# Reshaping a minibinder against an amidase domain-containing protein

The target was an amidase domain-containing protein, possibly a single domain of it. Its binding site combined a largely nonpolar helix face with neighbouring loops that offered backbone groups for hydrogen bonding.

Target sequence: MGAAAGAGASLAGSPTAAYAAPDQNDQGPDNFNEATIAQLQAAMANRQTSAVELTNFYLNRIQAIDERGPHLNSVIELNPDALAMAQAADASRRRGRVLGPLHGIPVLLKDNIDTGDKMQTSAGSFALVGQPAVRDSTVAAKLRAGGAVILGKANLSEWANFRSFGSSSGWSGRGGQCNNPYAIDRNPCGSSSGSGAAVSANLCAVALATETDGSIVCPAHMSGVVGIKPTVGVTSRAGVVPISHTQDTIGPHARTVADAAAVLTVIASQTFDGRDPVRQA

Starting minibinder, 69 residues: MTLREALEEYLPEKADEIMESYKEDDDPEPVRKVGDIYYAKAGNIVVFWKVDDEGDVEVIAIAHLPSHH

Modelled complex:
Amino acid sequence: MGAAAGAGASLAGSPTAAYAAPDQNDQGPDNFNEATIAQLQAAMANRQTSAVELTNFYLNRIQAIDERGPHLNSVIELNPDALAMAQAADASRRRGRVLGPLHGIPVLLKDNIDTGDKMQTSAGSFALVGQPAVRDSTVAAKLRAGGAVILGKANLSEWANFRSFGSSSGWSGRGGQCNNPYAIDRNPCGSSSGSGAAVSANLCAVALATETDGSIVCPAHMSGVVGIKPTVGVTSRAGVVPISHTQDTIGPHARTVADAAAVLTVIASQTFDGRDPVRQA
Amino acid sequence: MTLREALEEYLPEKADEIMESYKEDDDPEPVRKVGDIYYAKAGNIVVFWKVDDEGDVEVIAIAHLPSHH
């Protein structure tokens, strides 16, 4: 049951450091390596950077570290419209409309979270690959409405090696696998692996993760980031590939508590969502 | 406001339990707010909450941060 602690010391610290190969000079376009959301917002407010520049910064890091550093493998799909979203966020800011604490901020979403765009929502499973989702999950819609830049979908442990669906307490979950997408991981520490790893390696400002039992908190611990499991029902599960409707929750992976709070400000639902019946309680 | 004050005001049923589980030796940090989310930290424990239009508290999360951070 709780055997993941031993792996945390080596994976959380070492892999992040190893994957932080000298990709670009820290004095490159700016000094946003591991910047907080508050620092990024101040820089955009002062015209020191833009959502487009930040988005390009993270896209370049993903190509250099996640793709070329082939061992991280924390991002499963990039949003082809990410730069268009960044441009829109910049235009809105120029008109004096900043829509919230995540305005212009590049965010990754675990691949079991629907986005109503060109991306797949596959939960890391080939069985779910097909047409993109027809509409946003509620959390994705809230990110869009808040002006966030949806950068892409984060990898997760796929629950493919579960021999019998009848041997679990319900539906078999899907998770992502960082560093080895073909390794079957039945350890509940792993399912939001891509979200935690990407935040830790500074491939995005923040990421969304999901948890049935440990899948936000354990990957966060293993990657050395803040992972917050909200109380069930606080964030809507509508449009998220379910594992357990009574236990599932969506929460942030972030490098700081303040950044996690910024995400929660945007995604914590205060209204009834008919697609998530637990929200009614 | 301090973590204890926030817990006593917004989570009175759990204030003593959370504060007793806290073994760190530091003074509680001030309550902070991002958007409409409040949070307070004490050592490795952080509580997040909202206050609705009627003044009622909605607990968002109670989390234990990694000990190295």

The binder presented a sheet to this site. Its Val34, Ile37, Tyr39 and Phe48 covered the target helix from Val257 to Thr265, while its Ile60 paired backbone to backbone with target Thr231. Each variant was made from the current lead, initially this design, and compared with it. All structures and binding effects were computed, not measured.

## Val34Ala + Asp36Lys + Ala63Lys

Val34Ala + Asp36Lys + Ala63Lys was predicted to make a much looser binder. Binder Val34 had rested against target Ala261 and Ala262, so shortening it may have removed useful packing. The variant could not be placed reliably, which left the cause open.

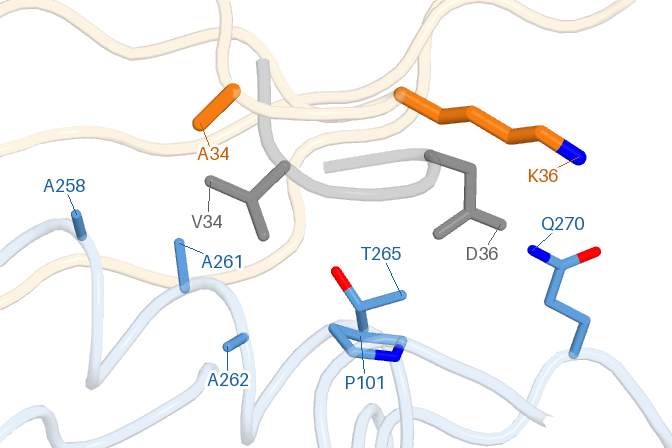
Val34Ala and Asp36Lys laid onto the earlier pose near target Ala261, Ala262 and Thr265, with old side chains gray, new ones orange and target residues blue. Throughout, dashed lines are the polar contacts of just the one model drawn; a bond that most other predictions lack is treated as absent in the text.

## Lys50Leu + Ala61Ile + Leu65Met

With Lys50Leu + Ala61Ile + Leu65Met, the modelled binder bound far more weakly. Leucine could not reproduce the hydrogen bond from Lys50 to the backbone of target Ala268, and Met65 lost target Val226. The bulkier Ile61 gained no firm contact in return.

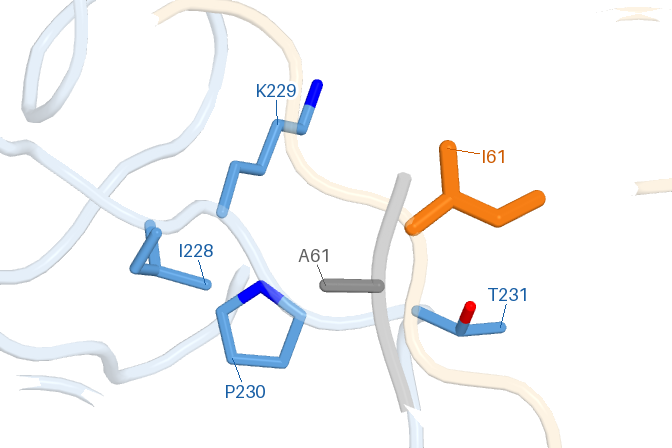
Ala61Ile beside target Ile228, Lys229, Pro230 and Thr231.

## Tyr39Arg + Lys50Pro + His69Arg

After Tyr39Arg + Lys50Pro + His69Arg, binding was expected to fall sharply, and no dependable complex emerged. Arg39 put a charge where tyrosine had covered nonpolar target Val257, Ala258 and Ala261, while proline may have disrupted the binder's third strand.

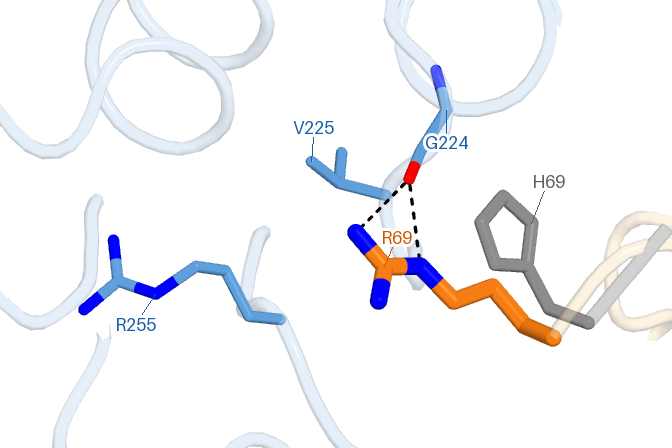
His69Arg near target Gly224, Val225 and Arg255.

## Tyr39Phe + His69Phe

Tyr39Phe + His69Phe tightened the predicted hold, and this variant became the current lead. Phe39 kept the same helix contacts without a hydroxyl. At the binder's tail, His69 had lacked a steady partner, whereas Phe69 settled against target Val225 and Val226. Both substitutions plausibly suited nonpolar surfaces, but neither was tested alone.

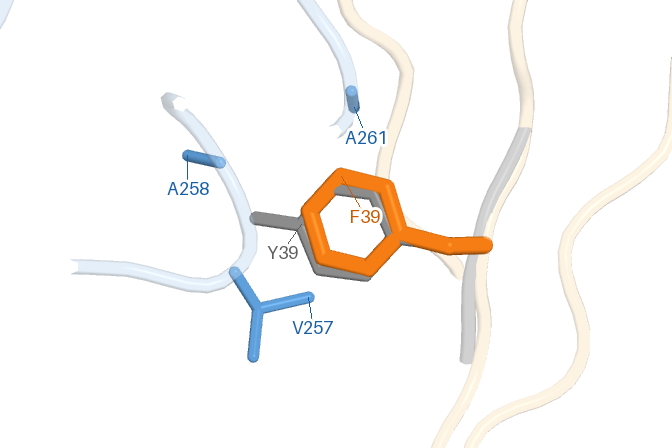
Tyr39Phe beside target Val257, Ala258 and Ala261.

## Phe48Leu + Lys50Arg + Ile60Val

Carrying Phe48Leu + Lys50Arg + Ile60Val, the design was a stronger predicted binder and became the current lead. Leu48 retained only target Ile228, Arg50 lacked lysine's hydrogen bond, and Val60 packed less widely while staying paired with target Thr231. Meanwhile, binder Asp36 reached target Thr265 and binder Val46 met target Val257. Smaller side chains may have let the sheet settle differently.

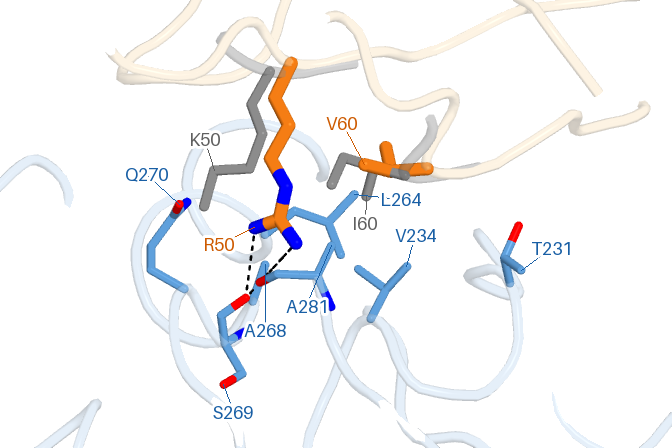
Ile60Val and Lys50Arg among target Thr231, Val234, Ala268 and Gln270.

## Phe39Met + Leu48Tyr + Phe69Tyr

On this prediction, Phe39Met + Leu48Tyr + Phe69Tyr made binding much weaker, with no trustworthy placement. Both tyrosines brought hydroxyls to positions that had touched nonpolar target residues, and flexible methionine replaced a ring on the helix. Any of these could have contributed.

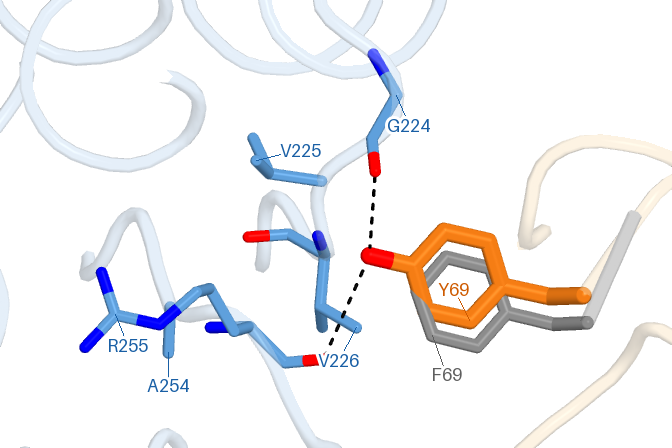
Phe69Tyr near target Val225, Val226 and Arg255.

## Val46Ile + Arg50Ile

Val46Ile + Arg50Ile gave a looser binder in the model. Ile46 still touched target Val257, while Ile50 exchanged target Gln270 for Phe272. That loop may suit a long, positively charged side chain better than a branched hydrocarbon.

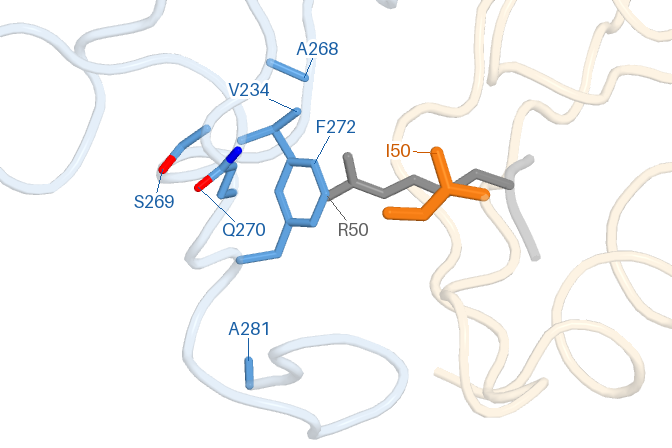
Arg50Ile beside target Ala268, Ser269, Gln270 and Phe272.

## Val34Glu + Arg50Asp + Phe69His

The Val34Glu + Arg50Asp + Phe69His variant was computed to bind far more weakly. Glu34 kept valine's contacts but set a charge against target alanines, probably at a cost in lost hydration. The short Asp50 only grazed target Gln270. His69 lost target Val226 and Arg255, and hydrogen-bonded to target Gly224 in place of binder His68.

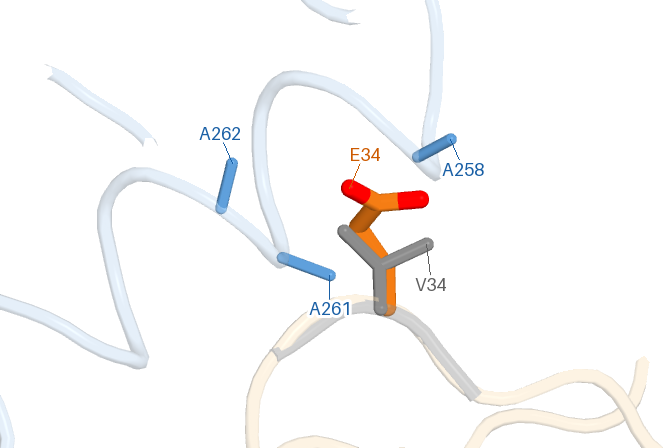
Val34Glu beside target Ala258, Ala261 and Ala262.

## Arg50Thr + Val59Thr + Pro66Tyr

With Arg50Thr + Val59Thr + Pro66Tyr, expected binding dropped steeply. The binder shifted, and Thr50 lost target Gln270. Pro66 had lain against target Gly224 and Val225, but Tyr66 instead paired with the backbone of target Ala9, and Phe69 left its patch. Proline's rigidity may have been positioning the tail.

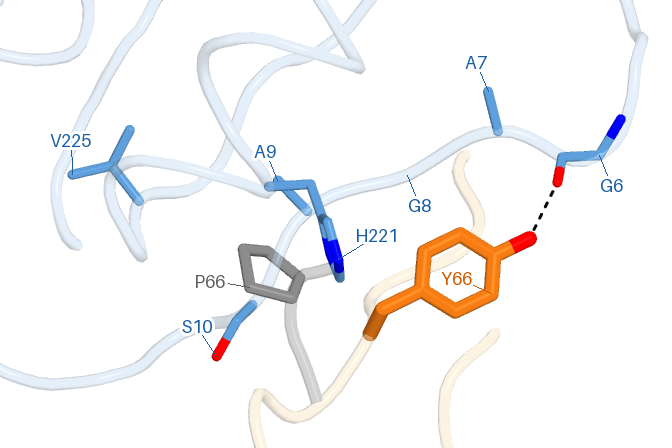
Pro66Tyr near target Ala9, His221 and Val225.

## Gly35Thr + Ala61Tyr

Gly35Thr + Ala61Tyr left the predicted hold much looser and the binder's position uncertain. Ala61 had skimmed the target loop from Ile228 to Thr231, where tyrosine may not have fitted. Threonine could also have restricted a binder loop that glycine kept flexible.

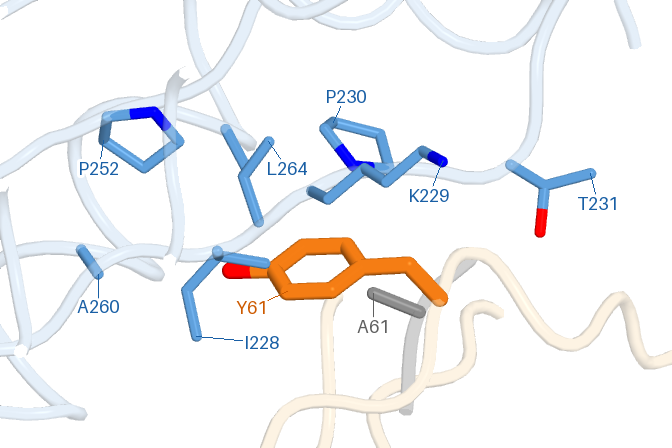
Ala61Tyr laid onto the earlier pose near target Ile228, Pro230 and Leu264.

## Val60Ile + Phe69His

Carrying the reversions Val60Ile + Phe69His, the design was a weaker predicted binder. Ile60 made the same contacts as valine, but His69 kept only target Val226, and binder Asp36 stopped packing against target Thr265. Reduced tail packing was one plausible cause.

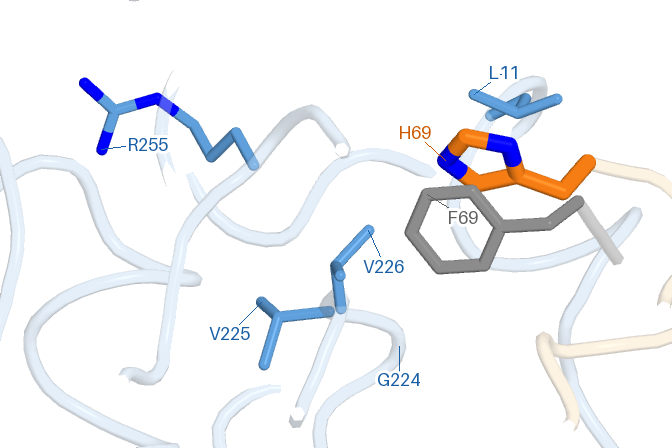
Phe69His beside target Val225, Val226 and Arg255.

## Phe39Tyr + Ala63Leu + Phe69Trp

In the model, Phe39Tyr + Ala63Leu + Phe69Trp weakened binding greatly. The binder moved, Tyr39 retained only target Val257, and Leu63 found no firm packing. Trp69 touched target Gly224 instead of the valines, and binder His68 lost its contacts with that glycine. The added bulk apparently fitted poorly.

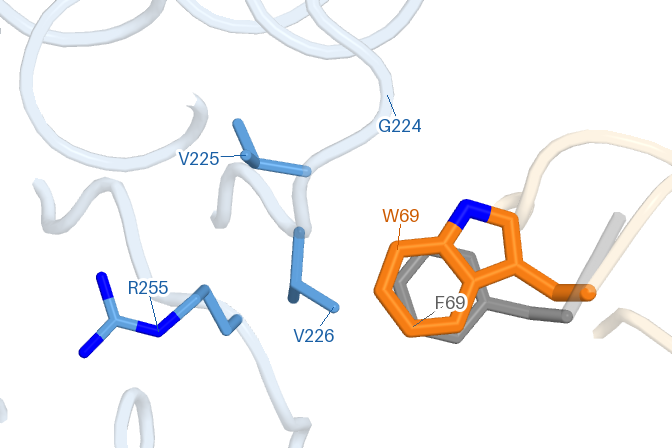
Phe69Trp near target Gly224, Val225, Val226 and Arg255.

## Met19Leu + Phe69His

Met19Leu + Phe69His was predicted to make a looser binder. Binder position 19, in a helix, had no steady target contact either way. His69 kept both target valines but lost target Arg255, and binder Asp36 again lost its packing. This supported phenylalanine at the tail, although an effect of Leu19 on the fold remained possible.

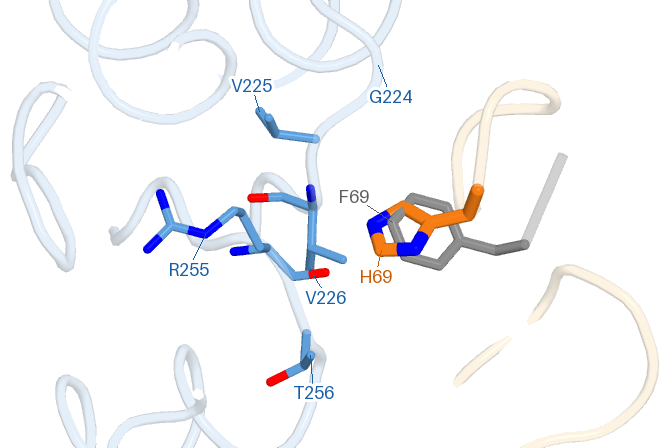
Phe69His among target Val225, Val226, Arg255 and Thr256.

## Gly35Asp + Ala61Gly + Phe69Leu

With Gly35Asp + Ala61Gly + Phe69Leu, the modelled binder bound more weakly. Binder Asp35 and Asp36 gained side-chain hydrogen bonds to target Thr265, but the backbone bonds from Val34 and Asp36 disappeared. Gly61 changed little, while Leu69 merely brushed the patch that phenylalanine had covered, suggesting that hydrophobicity alone was insufficient there.

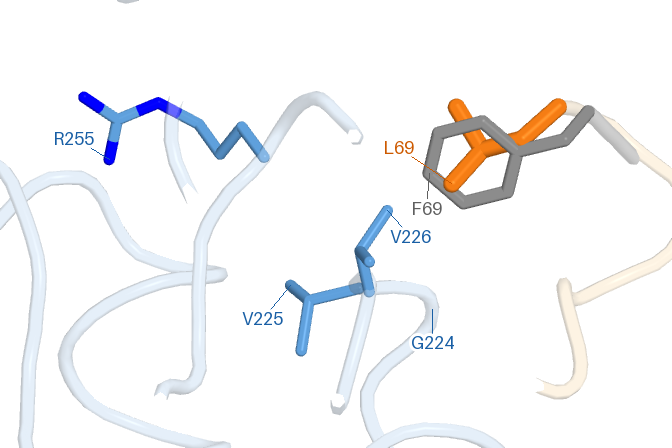
Phe69Leu beside target Val225, Val226 and Arg255.

## Pro28Ser + Asp36Ser + Asp53Arg

After Pro28Ser + Asp36Ser + Asp53Arg, binding was expected to increase, and this variant became the current lead. Ser36 kept the backbone bond to target Thr265, while positions 28 and 53 had no steady target partner, so the substituted residues' own contacts did not explain the gain. It may have been indirect: binder Arg50 and Asp52 now met target Phe272, and the backbone of Val59 bonded to target Thr231.

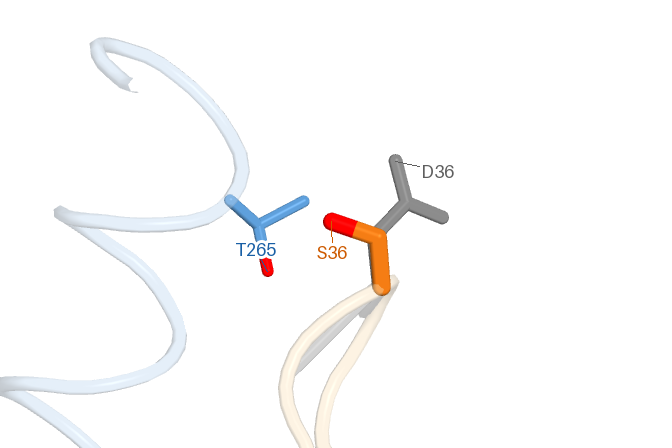
Asp36Ser beside target Thr265.

## Gly35Asp + Asp52Gly + Phe69Gly

Gly35Asp + Asp52Gly + Phe69Gly loosened the computed hold. The glycines removed side chains that had covered target Phe272 and the valine patch, and binder His68 let go of target Gly224. Asp35 touched target Thr265, but the backbone bond from binder position 36 was again lost.

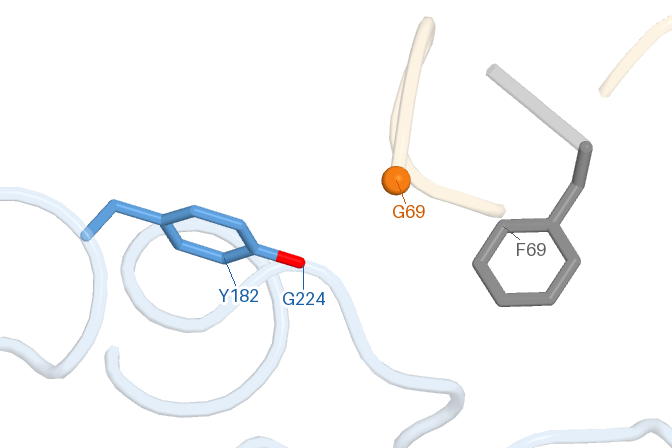
Phe69Gly near target Tyr182 and Gly224, with the old binder laid onto the new pose.

## Ile37Asn + Pro66Ser + Phe69Tyr

Carrying Ile37Asn + Pro66Ser + Phe69Tyr, the design was a far weaker predicted binder. Asn37 traded isoleucine's helix packing for hydrogen bonds to target Ala261 and Thr265, while Ser66 and Tyr69 only skimmed target His221. The new polar bonds seemingly could not repay the lost nonpolar burial.

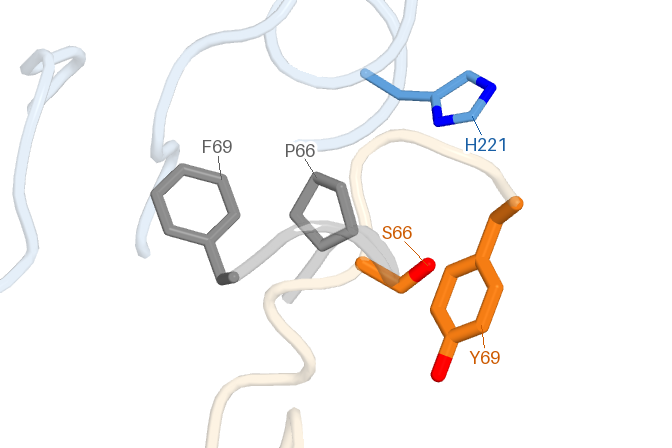
Phe69Tyr and Pro66Ser near target His221, with the old binder laid onto the new pose.

## The resulting design

The best design carried Pro28Ser + Asp36Ser + Tyr39Phe + Phe48Leu + Lys50Arg + Asp53Arg + Ile60Val + His69Phe. It was predicted to bind far better than the start, with a confidently modelled interface.

Final sequence: MTLREALEEYLPEKADEIMESYKEDDDSEPVRKVGSIYFAKAGNIVVLWRVDREGDVEVVAIAHLPSHF

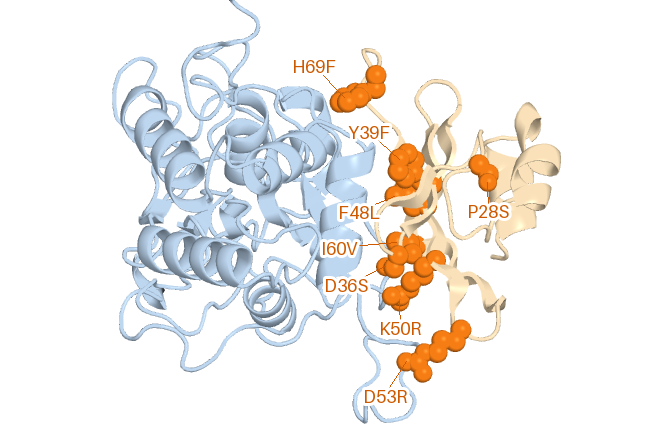
The whole final complex, with the target pale blue, the binder pale orange and side chains that differ from the start as orange spheres.

## What this target wants from a binder

The predictions favored nonpolar binder residues over the target helix and adjacent Ile228: Val34, Ile37, Phe39, Val46 and Leu48. Backbone hydrogen bonds flanked this patch, from binder positions 34 and 36 to target Thr265 and from 59 and 60 to target Thr231. They also favored a long, basic residue at binder position 50, where arginine finally bonded to the backbone of target Ser269 and joined Asp52 against target Phe272.

In the binder's tail, the predictions favored Leu65, Pro66 and His68 along the target loop from Gly224 to Val226, with Phe69 covering target Val225, Val226 and Arg255. Every variant that replaced this phenylalanine fared worse. They also disfavored charged or strongly polar residues at binder positions 34, 37 and 39, and bulk in place of Ala61 or Ala63. Because substitutions always came in groups, each single-position preference remained an inference.